A methionine, set in a loop between a threonine and an aspartate, is the most distinctive residue of this site on an I78 family peptidase inhibitor from Pseudomonas. The binder is an antibody Fv. Every structure and every verdict on binding here comes from computation, with no experiment behind it.

The target sequence: MENCIDLTTSVQHLIGTRYVESVKAYILEMTGLMSVIGPNDISTMDIRTDRIYVDVDEAGNISRLRIG

The starting Fv: VH: QVQLQQSGPRLVRPSQTLSLTCAISGDSVSSTLAMWSWIRQSPSRGLEWLGRTYYNSKWQNDYAVSVKSRITVNPDTSRNQFTLQLNSVTPEDTALYYCARALVEGGGPRESALGYWGQGTLVTVSS VL: QSALTQPASVSGSPGQSITISCTGTSSDIGAYNWVNWYQQHPDKAPKVLLYEVDYRPSGVSSRFSGSKSGNTASLTISGLQAEDQADYHCSSLDGNLLTVFGGGTKLTVL

Predicted starting complex, target first:
Amino acid sequence: MENCIDLTTSVQHLIGTRYVESVKAYILEMTGLMSVIGPNDISTMDIRTDRIYVDVDEAGNISRLRIG
Amino acid sequence: QVQLQQSGPRLVRPSQTLSLTCAISGDSVSSTLAMWSWIRQSPSRGLEWLGRTYYNSKWQNDYAVSVKSRITVNPDTSRNQFTLQLNSVTPEDTALYYCARALVEGGGPRESALGYWGQGTLVTVSS
Amino acid sequence: QSALTQPASVSGSPGQSITISCTGTSSDIGAYNWVNWYQQHPDKAPKVLLYEVDYRPSGVSSRFSGSKSGNTASLTISGLQAEDQADYHCSSLDGNLLTVFGGGTKLTVL
């Protein structure tokens, strides 16, 4: 078992693709994380290790997937 | 734009309490998108994060282990500021003290990054 | 121990590339992407240079880039310029989600 688990590995192929809201369910399924925050969502003020953010560029394509 | 203005005494005697204030403009201390931190810097120790306060359902605090027994960081919503109190100071607490606000970008908080910093206050602890 | 290790100093000539390392543990840098870099000129407050490994805030030159591998994060400055002479600090959240800093690196441009 790795000391470092990057749970975003299973969804890194999404980088460069257009963000649509339906991709959240796919991200949860593939990562096993508890929640996903899309580019138009509001999140709680805390720091979590079981939550993934989807950042998009100006064209609306997924630019980064990150735990926080 | 968010600006942080520090104030407080620059000389504190050993065993007393060091108290500093960070006044906030361009944001609210009660913002649900911010964390408010104190950091200090000395030649021997570099930058040292001391603690933070933030609002999540209620006011929360996190403190560095090294100072946890002596530190309090409090918001003051009526004056739109937050404060540092460090009890029982020694000459080892001599440092340049900064306040800072955590970064928020991309529709969510980036609380690990300190996006805005005060101007710094040099506090000397000596008799 | 959650302190991050940086070299005390690095140097380079104008136009060269240099890299500053920031080594932590599998519980901080190795686990998550919470590494941030700050530039600090003499008598000034630190200024965020990069956040979350490799994002550049608006106004930061593309000559600054970041990466990480294992427990080590890196700041790379390409096309080194005289105004890059400063102190550089890394930070991360530790295993308890508290902020820790590296010891800082003095960059000298020769």
């Amino acid at each position: 078992m790795e000391n470092c688990i990057d749970l975003t590995t299973s969804v890194q192929h999404l980088i460069g693709t257009r963000y649509v809201e339906s991709v959240k369910a796919y991200i949860l399924e593939m990562t096993g994380l508890m929640s996903v925050i899309g580019p138009n969502d509001i999140s709680t003020m805390d720091i979590r290790t079981d939550r993934i953010y989807v950042d998009v560029d100006e064209a609306g394509n997924i630019s980064r997937l990150r735990i926080g | 734009q968010v600006q942080l203005q520090q104030s407080g005494p620059r000389l504190v005697r050993p065993s007393q309490t060091l108290s500093l204030t960070c006044a906030i403009s361009g944001d609210s201390v009660s913002s649900t998108l911010a964390m408010w931190s104190w950091i200090r810097q000395s030649p021997s120790r570099g930058l040292e994060w001391l603690g933070r306060t933030y609002y999540n359902s209620k006011w929360q605090n996190d403190y560095a282990v090294s100072v946890k027994s002596r530190i309090t960081v409090n918001p003051d919503t009526s004056r739109n500021q937050f404060t540092l109190q460090l009890n029982s100071v020694t000459p080892e607490d001599t440092a340049l003290y900064y306040c800072a606000r955590a970064l928020v970008e991309g529709g969510g908080p980036r609380e690990s990054a300190l996006g805005y910093w005060g101007q710094g206050t040099l506090v000397t602890v000596s008799s | 121990q959650s302190a991050l290790t940086q070299p005390a100093s690095v140097s380079g000539s104008p136009g060269q590339s240099i890299t500053i390392s920031c080594t932590g543990t599998s519980s901080d840098i190795g686990a998550y992407n919470w590494v941030n870099w700050y530039q600090q000129h003499p008598d000034k407050a630190p200024k965020v240079l990069l956040y979350e490994v490799d994002y550049r805030p608006s106004g930061v030159s593309s000559r600054f880039s970041g990466s990480k591998s294992g427990n080590t994060a890196s700041l790379t400055i390409s096309g080194l310029q005289a105004e890059d002479q400063a102190d550089y600090h890394c930070s991360s959240l530790d295993g308890n989600l508290l902020t820790v800093f590296g010891g800082g690196t003095k960059l000298t441009v020769l």

Numbering runs sequentially along each chain. Antibody residues are marked VH or VL, and unmarked residues belong to the target. Each variant is built on, and compared with, the parent sequence, meaning the best design so far.

## Variant 1: VL 52 and 97

VL E52R reverses a charge in CDR-L2, and VL L97N makes a CDR-L3 residue polar. The starting Fv has no reliable placement on the target, so neither old residue has assignable contacts. The variant is less likely to bind, by the model. It cannot be placed reliably either, leaving no structural explanation, and both mutations are dropped.

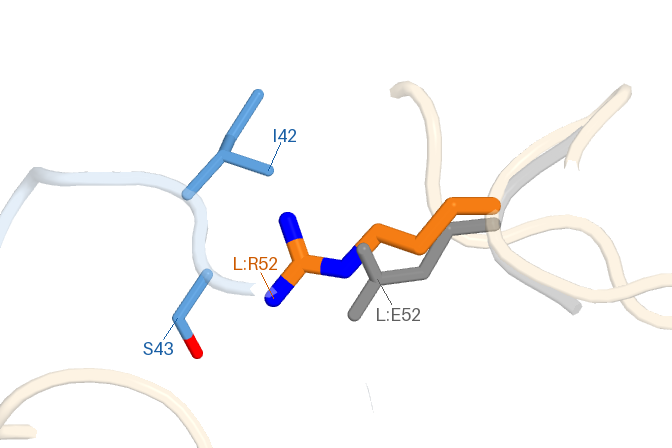
VL E52R, with the old binder laid onto the new pose, shows the old side chain in gray, the new in orange, and target I42 and S43 in blue. In every panel, a dashed line is a polar contact in that particular model; only those that persist from model to model count as bonds in the text.

## Variant 2: VH 110 and 111

VH R110I and VH E111F exchange charged CDR-H3 residues, with no defined partners, for hydrophobic ones. This variant is a better predicted binder and becomes the parent sequence. VH F111 lies against target M45, D46 and I47, while VH I110 grazes R66. The ring probably suits the nonpolar surface of M45 and I47, though the mutations share the credit.

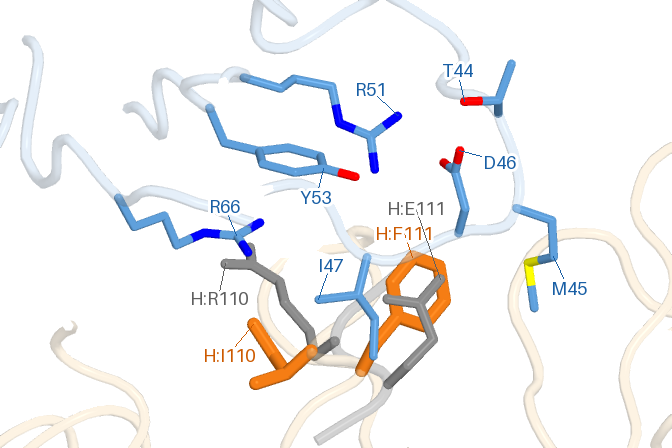
VH E111F and VH R110I are shown with target M45, D46, I47 and R66.

## Variant 3: position 54 in each chain

VH Y54D replaces a CDR-H2 tyrosine that brushes target M45, and VL D54G removes a CDR-L2 aspartate salt-bridged to R64. Binding is predicted to be weaker, so the parent sequence stands. The model no longer settles on a pose. Losing the ion pair could be responsible, as could putting a charge beside methionine.

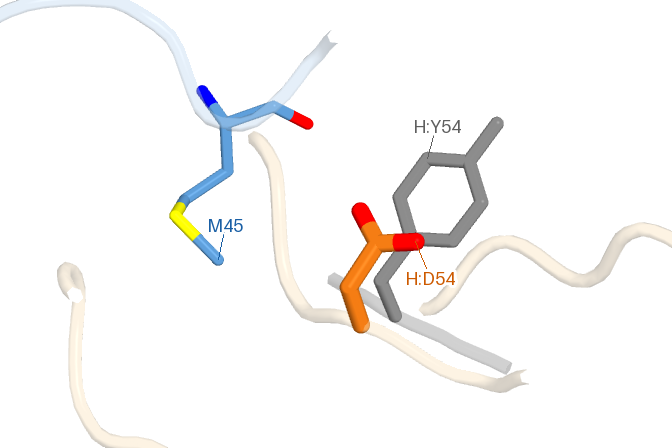
VH Y54D is shown with target M45.

## Variant 4: VH 108

VH G108Q adds a side chain to a CDR-H3 position with no consistent target contact. The variant is predicted to bind more tightly, and the mutation is kept. The glutamine hydrogen-bonds to the target backbone at G38, P39 and D41 and rests on Y53. Its length and amide group apparently let it satisfy main-chain groups that glycine cannot reach.

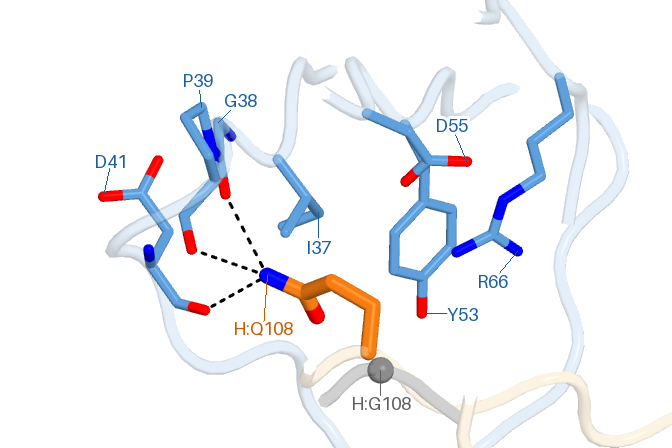
VH G108Q appears with target G38, P39, D41 and Y53.

## Variant 5: VH 35

VH M35L changes a CDR-H1 methionine that sits against target M45, D46 and I47. The result is a poorer predicted binder and is set aside. Leucine only skims M45, VH N56 loses its packing against M45, and VH F111 loses D46. In this background, the shorter, branched side chain seems to give up packing with nothing gained in return.

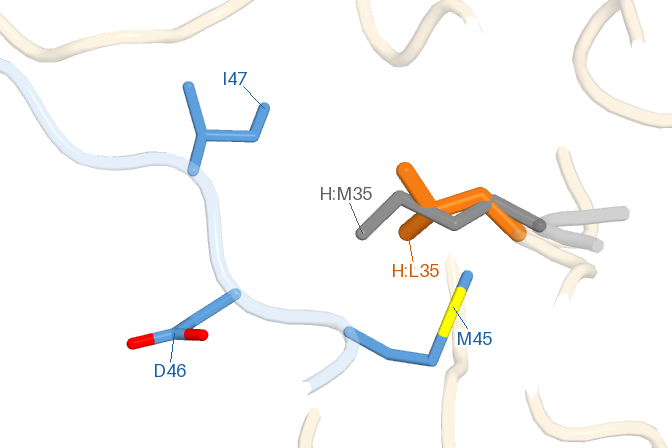
VH M35L is drawn with target M45, D46 and I47.

## Variant 6: VH 52 and 111

VH R52L replaces a CDR-H2 arginine that just reaches target I47, and VH F111W enlarges the ring lying on M45, D46 and I47. This variant is far less likely to bind, by the model, and is discarded. No dependable pose remains. Tryptophan may be too bulky, or the arginine may matter more than its light contact suggests.

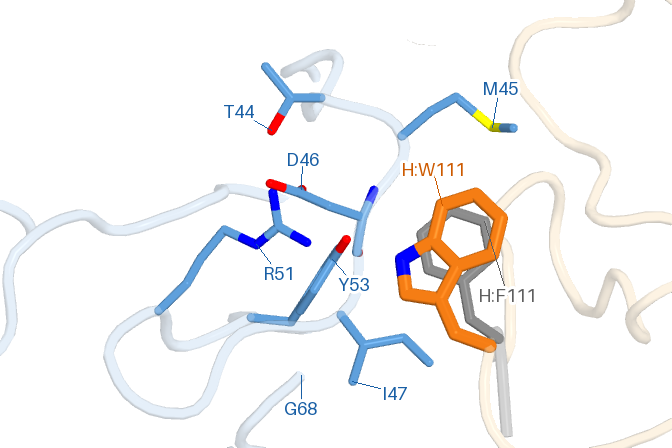
VH F111W is shown with target M45, D46, I47 and Y53.

## Variant 7: VH 108 and VL 97

VH Q108T shortens the residue bonded to the target backbone at G38, P39 and D41, while VL L97Y replaces a leucine resting on I47. Predicted binding weakens, and neither is kept. The tyrosine covers I47 and T49, but the threonine merely brushes D55 and R66, and VH P109 loses its backbone hydrogen bond to R66. Threonine is probably too short to do glutamine's job.

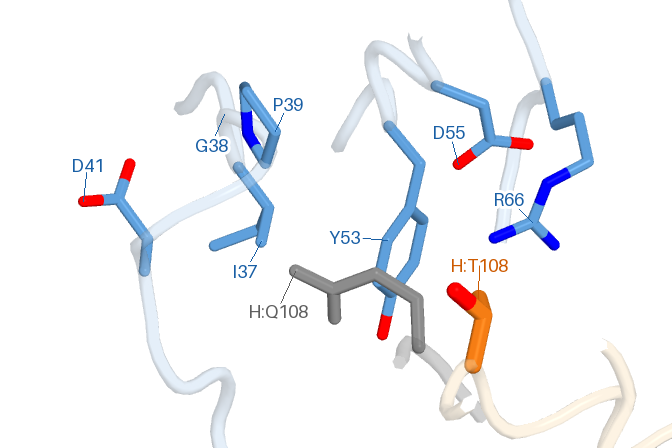
VH Q108T appears with target G38, P39, D41, D55 and R66.

## Variant 8: VL 31

VL A31I enlarges a CDR-L1 alanine that has no stable partner on the target. Predicted binding is essentially unchanged, and the parent sequence stays. The isoleucine makes glancing contact with target I5, presumably burying too little surface to matter.

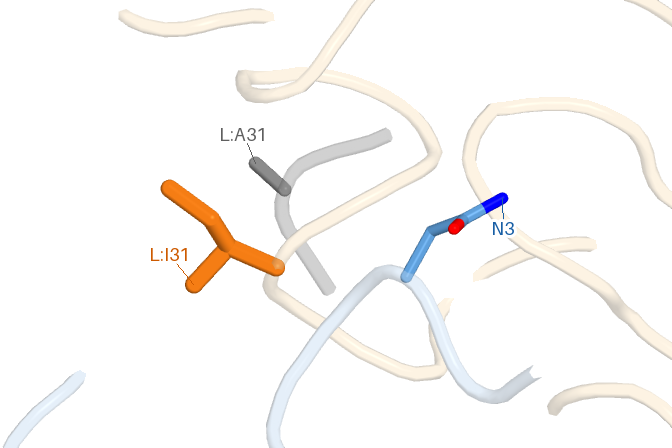
VL A31I is shown with target N3.

## Variant 9: arginine and proline in CDR-H3

VH I110R and VH F111P replace the isoleucine lying along target R66 and the ring on M45, D46 and I47. The variant is about as likely to bind, by the model, and is not adopted. The arginine forms a salt bridge with D55 but lies against the like-charged R66, while proline still covers M45 and I47.

Elsewhere, VH P109 gains M45, and hydrogen bonds form from the VL G30 backbone to N3 and from VL Y55 to D55. Those from VH Q108 to G38 and P39, and from VH P109 to R66, disappear. Gains and losses seem to cancel.

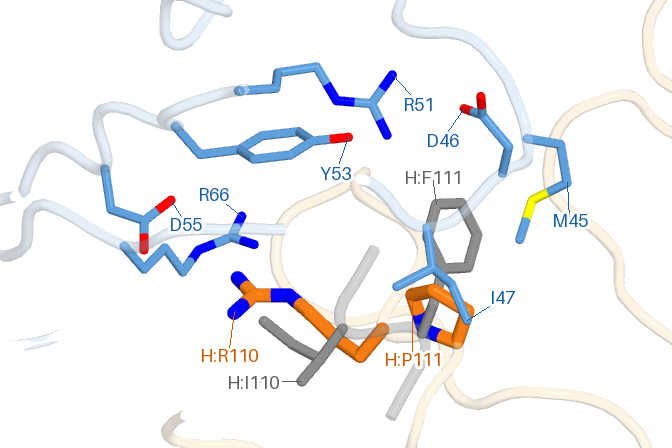
VH F111P and VH I110R are drawn with target M45, I47, D55 and R66.

## Variant 10: VH 34, 55 and 110

VH A34L and VH Y55R alter residues at the fringe of target M45, and VH I110Q replaces the isoleucine against R66. This is a poorer predicted binder, so all three are dropped. Its placement is too uncertain to yield contacts. Extra bulk or charge near M45 is a possible cause, but no single mutation can be blamed.

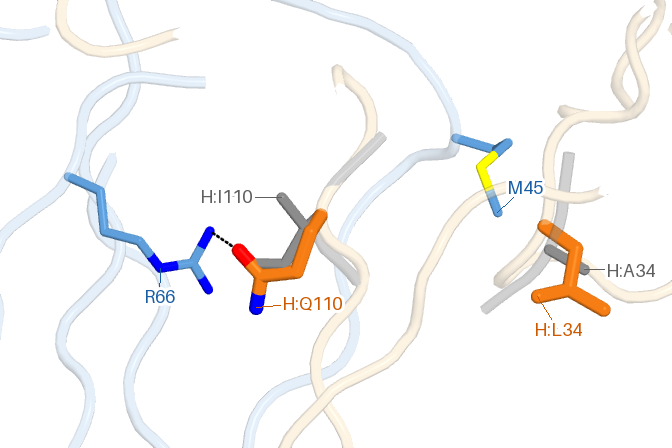
VH I110Q and VH A34L appear with target M45 and R66.

## Variant 11: VH 33 and VL 52

VH L33G removes a side chain that grazes target M45, and VL E52D shortens a glutamate that lies against R66 and forms a salt bridge with it. The variant is predicted to bind more weakly and is not kept. Glycine still grazes M45, but aspartate scarcely reaches R66 and the bridge is gone. Reach probably matters as well as charge, although glycine may also loosen CDR-H1.

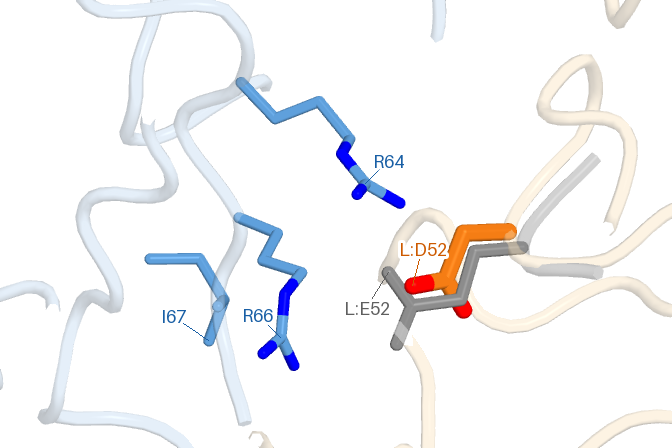
VL E52D is shown with target R64, R66 and I67.

## Variant 12: arginine and glutamate in CDR-H3

VH I110R and VH F111E restore the starting residues in place of those covering target R66 and the M45 to I47 stretch. The variant is less likely to bind, by the model, and the parent sequence holds. The arginine pairs with D55 but sits near both R64 and R66, and the glutamate retains only I47. VH Y54 gains D46 and VH P109 gains M45, yet VH Q108 loses its hydrogen bonds to the target backbone.

Variant 9 differs only in having proline at VH 111, which suggests that this position prefers a nonpolar residue to an acidic one.

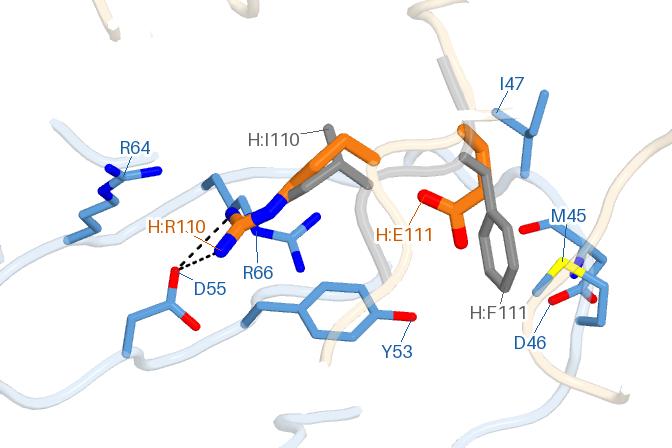
VH F111E and VH I110R are shown with target M45, I47, D55, R64 and R66.

## Variant 13: VH 32 and 102

VH T32W replaces a CDR-H1 threonine lightly touching target M45, and VH A102V changes a CDR-H3 alanine with no persistent contact. Binding is predicted to be tighter, and both enter the parent sequence. The tryptophan settles on I42, the valine stays off the target, and VH Q108 loses its bond to P39. Burying I42 under a broad ring is the likeliest explanation, though the valine could help indirectly.

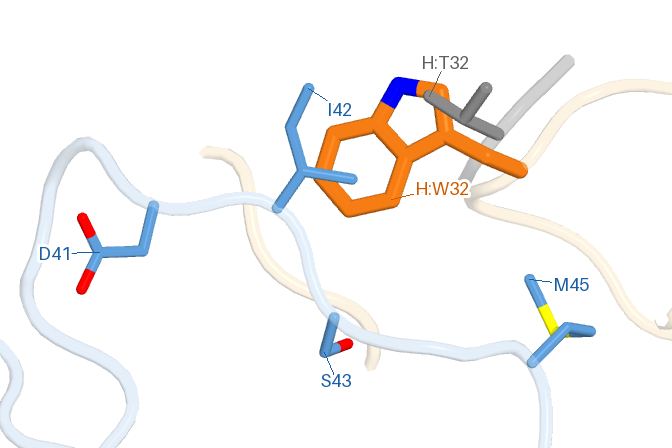
VH T32W is drawn with target D41, I42, S43 and M45.

## Variant 14: VH 35 again

VH M35L once more replaces the methionine against target M45, D46 and I47. This time the variant is a better predicted binder and is carried forward. Leucine again only skims M45, VH F111 loses D46, and VH N56 loses its packing and hydrogen bond with M45. Now, however, VH W32 gains S43, VH Y54 gains D46, and VH N56 gains T44. With VH W32 and VH V102 present, leucine seems to let the target loop sit differently and recover packing elsewhere.

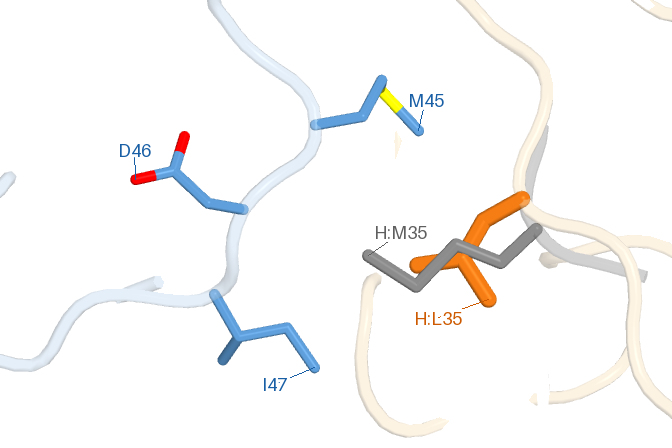
VH M35L appears with target M45, D46 and I47.

## Variant 15: VH 33, VH 111 and VL 32

VH L33Y changes a leucine at the edge of target M45, VH F111M replaces the ring now against M45, I47, Y53 and G68, and VL Y32T removes a tyrosine resting on T49. The variant is predicted to bind more weakly and is dropped. VH Y33 remains peripheral, and VH M111 keeps only M45 and I47. VL T32 meets M1 and C4 instead, VL A31 forms a main-chain hydrogen bond with C4, and VH W32 loses S43. The new contacts at the target's N-terminus apparently do not repay the lost aromatic packing.

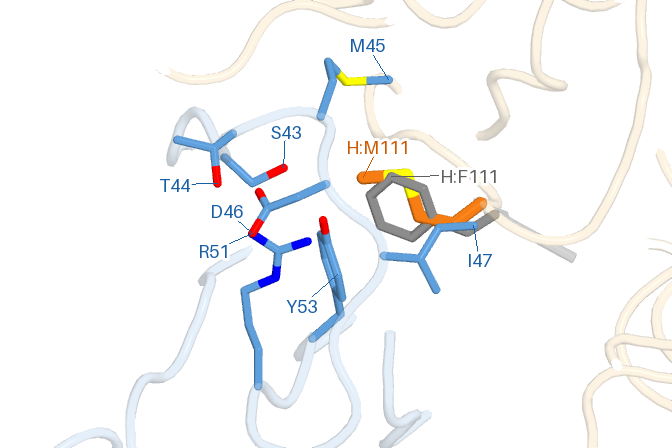
VH F111M is shown with target M45, I47 and Y53.

## Variant 16: VH 31, VL 31 and VL 32

VH S31T changes a serine with no regular target contact, VL A31I an alanine whose backbone now hydrogen-bonds to that of target I5, and VL Y32F the tyrosine on T49. The variant is more likely to bind, by the model, and becomes the parent sequence. VL F32 contacts both T49 and I67, VL I31 brushes C4 and I5, and VH T31 remains unengaged. Since VL A31I alone made no clear difference earlier, the more hydrophobic ring against I67 is a plausible cause, but it is not tested separately.

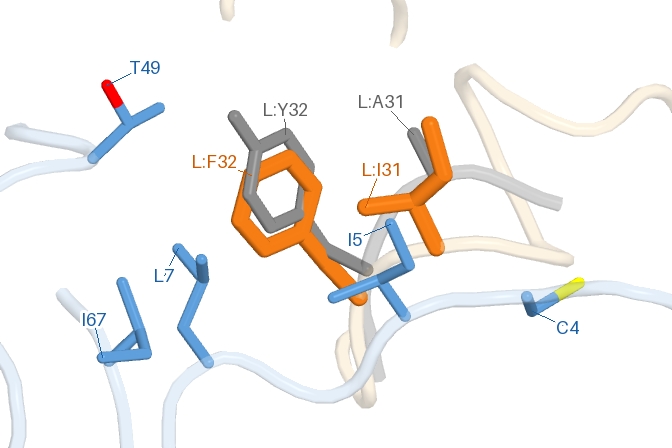
VL Y32F and VL A31I are drawn with target C4, I5, T49 and I67.

## Variant 17: VH 52 and 110

VH R52M replaces the arginine grazing target I47, and VH I110T the isoleucine along R66. This is a much poorer predicted binder, and neither mutation is kept. Neither new residue holds a target contact. VH L33 gains M45 and VH F111 gains R66 and I67, but VH Y54 loses D46, VH N56 loses T44, and VH Q108 loses its bond to G38. The heavy-chain loops appear to shift, perhaps because VH R52 helps organize them, although losing the isoleucine may also count.

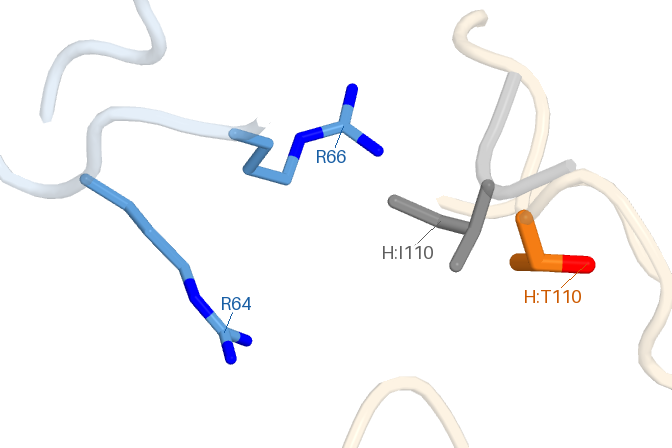
VH I110T appears with target R64 and R66.

## What the target wants

The best design is variant 16, a far better predicted binder than the start, with a confidently modelled interface. It carries VH S31T, T32W, M35L, A102V, G108Q, R110I and E111F, together with VL A31I and Y32F.

Its sequence: VH: QVQLQQSGPRLVRPSQTLSLTCAISGDSVSTWLALWSWIRQSPSRGLEWLGRTYYNSKWQNDYAVSVKSRITVNPDTSRNQFTLQLNSVTPEDTALYYCARVLVEGGQPIFSALGYWGQGTLVTVSS VL: QSALTQPASVSGSPGQSITISCTGTSSDIGIFNWVNWYQQHPDKAPKVLLYEVDYRPSGVSSRFSGSKSGNTASLTISGLQAEDQADYHCSSLDGNLLTVFGGGTKLTVL

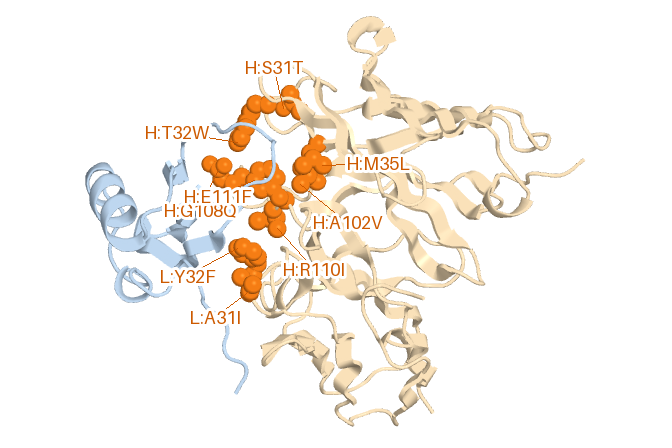
The whole final complex shows the target in pale blue and the binder in pale orange, with side chains that differ from the start as orange spheres.

The predictions favor nonpolar cover for the target loop from I42 to I47. Phenylalanine at VH 111 spans M45, I47, Y53 and G68, tryptophan at VH 32 covers I42 and S43, and VL L93 and VL L97 close in on I47. VH Y54 and VH N56 line the stretch from T44 to D46. Leucine at VH 35 is favored only after VH T32W and VH A102V are in place.

Polar positions seem to need reach: glutamine at VH 108 for the target backbone at G38, P39 and D41, and glutamate at VL 52 for R66. Isoleucine at VH 110 and the backbone of VH P109 also engage R66. Light-chain aromatics complete the site, with VL F32 and VL W34 on I67, and VL Y51 and VL Y55 on R64.

The predictions argue against an acid at VH 111 and, less cleanly, against shortening VH Q108 or VL E52 or adding charge near M45. VH R52 is best left alone, since both of the largest predicted losses involve replacing it, though always alongside another mutation.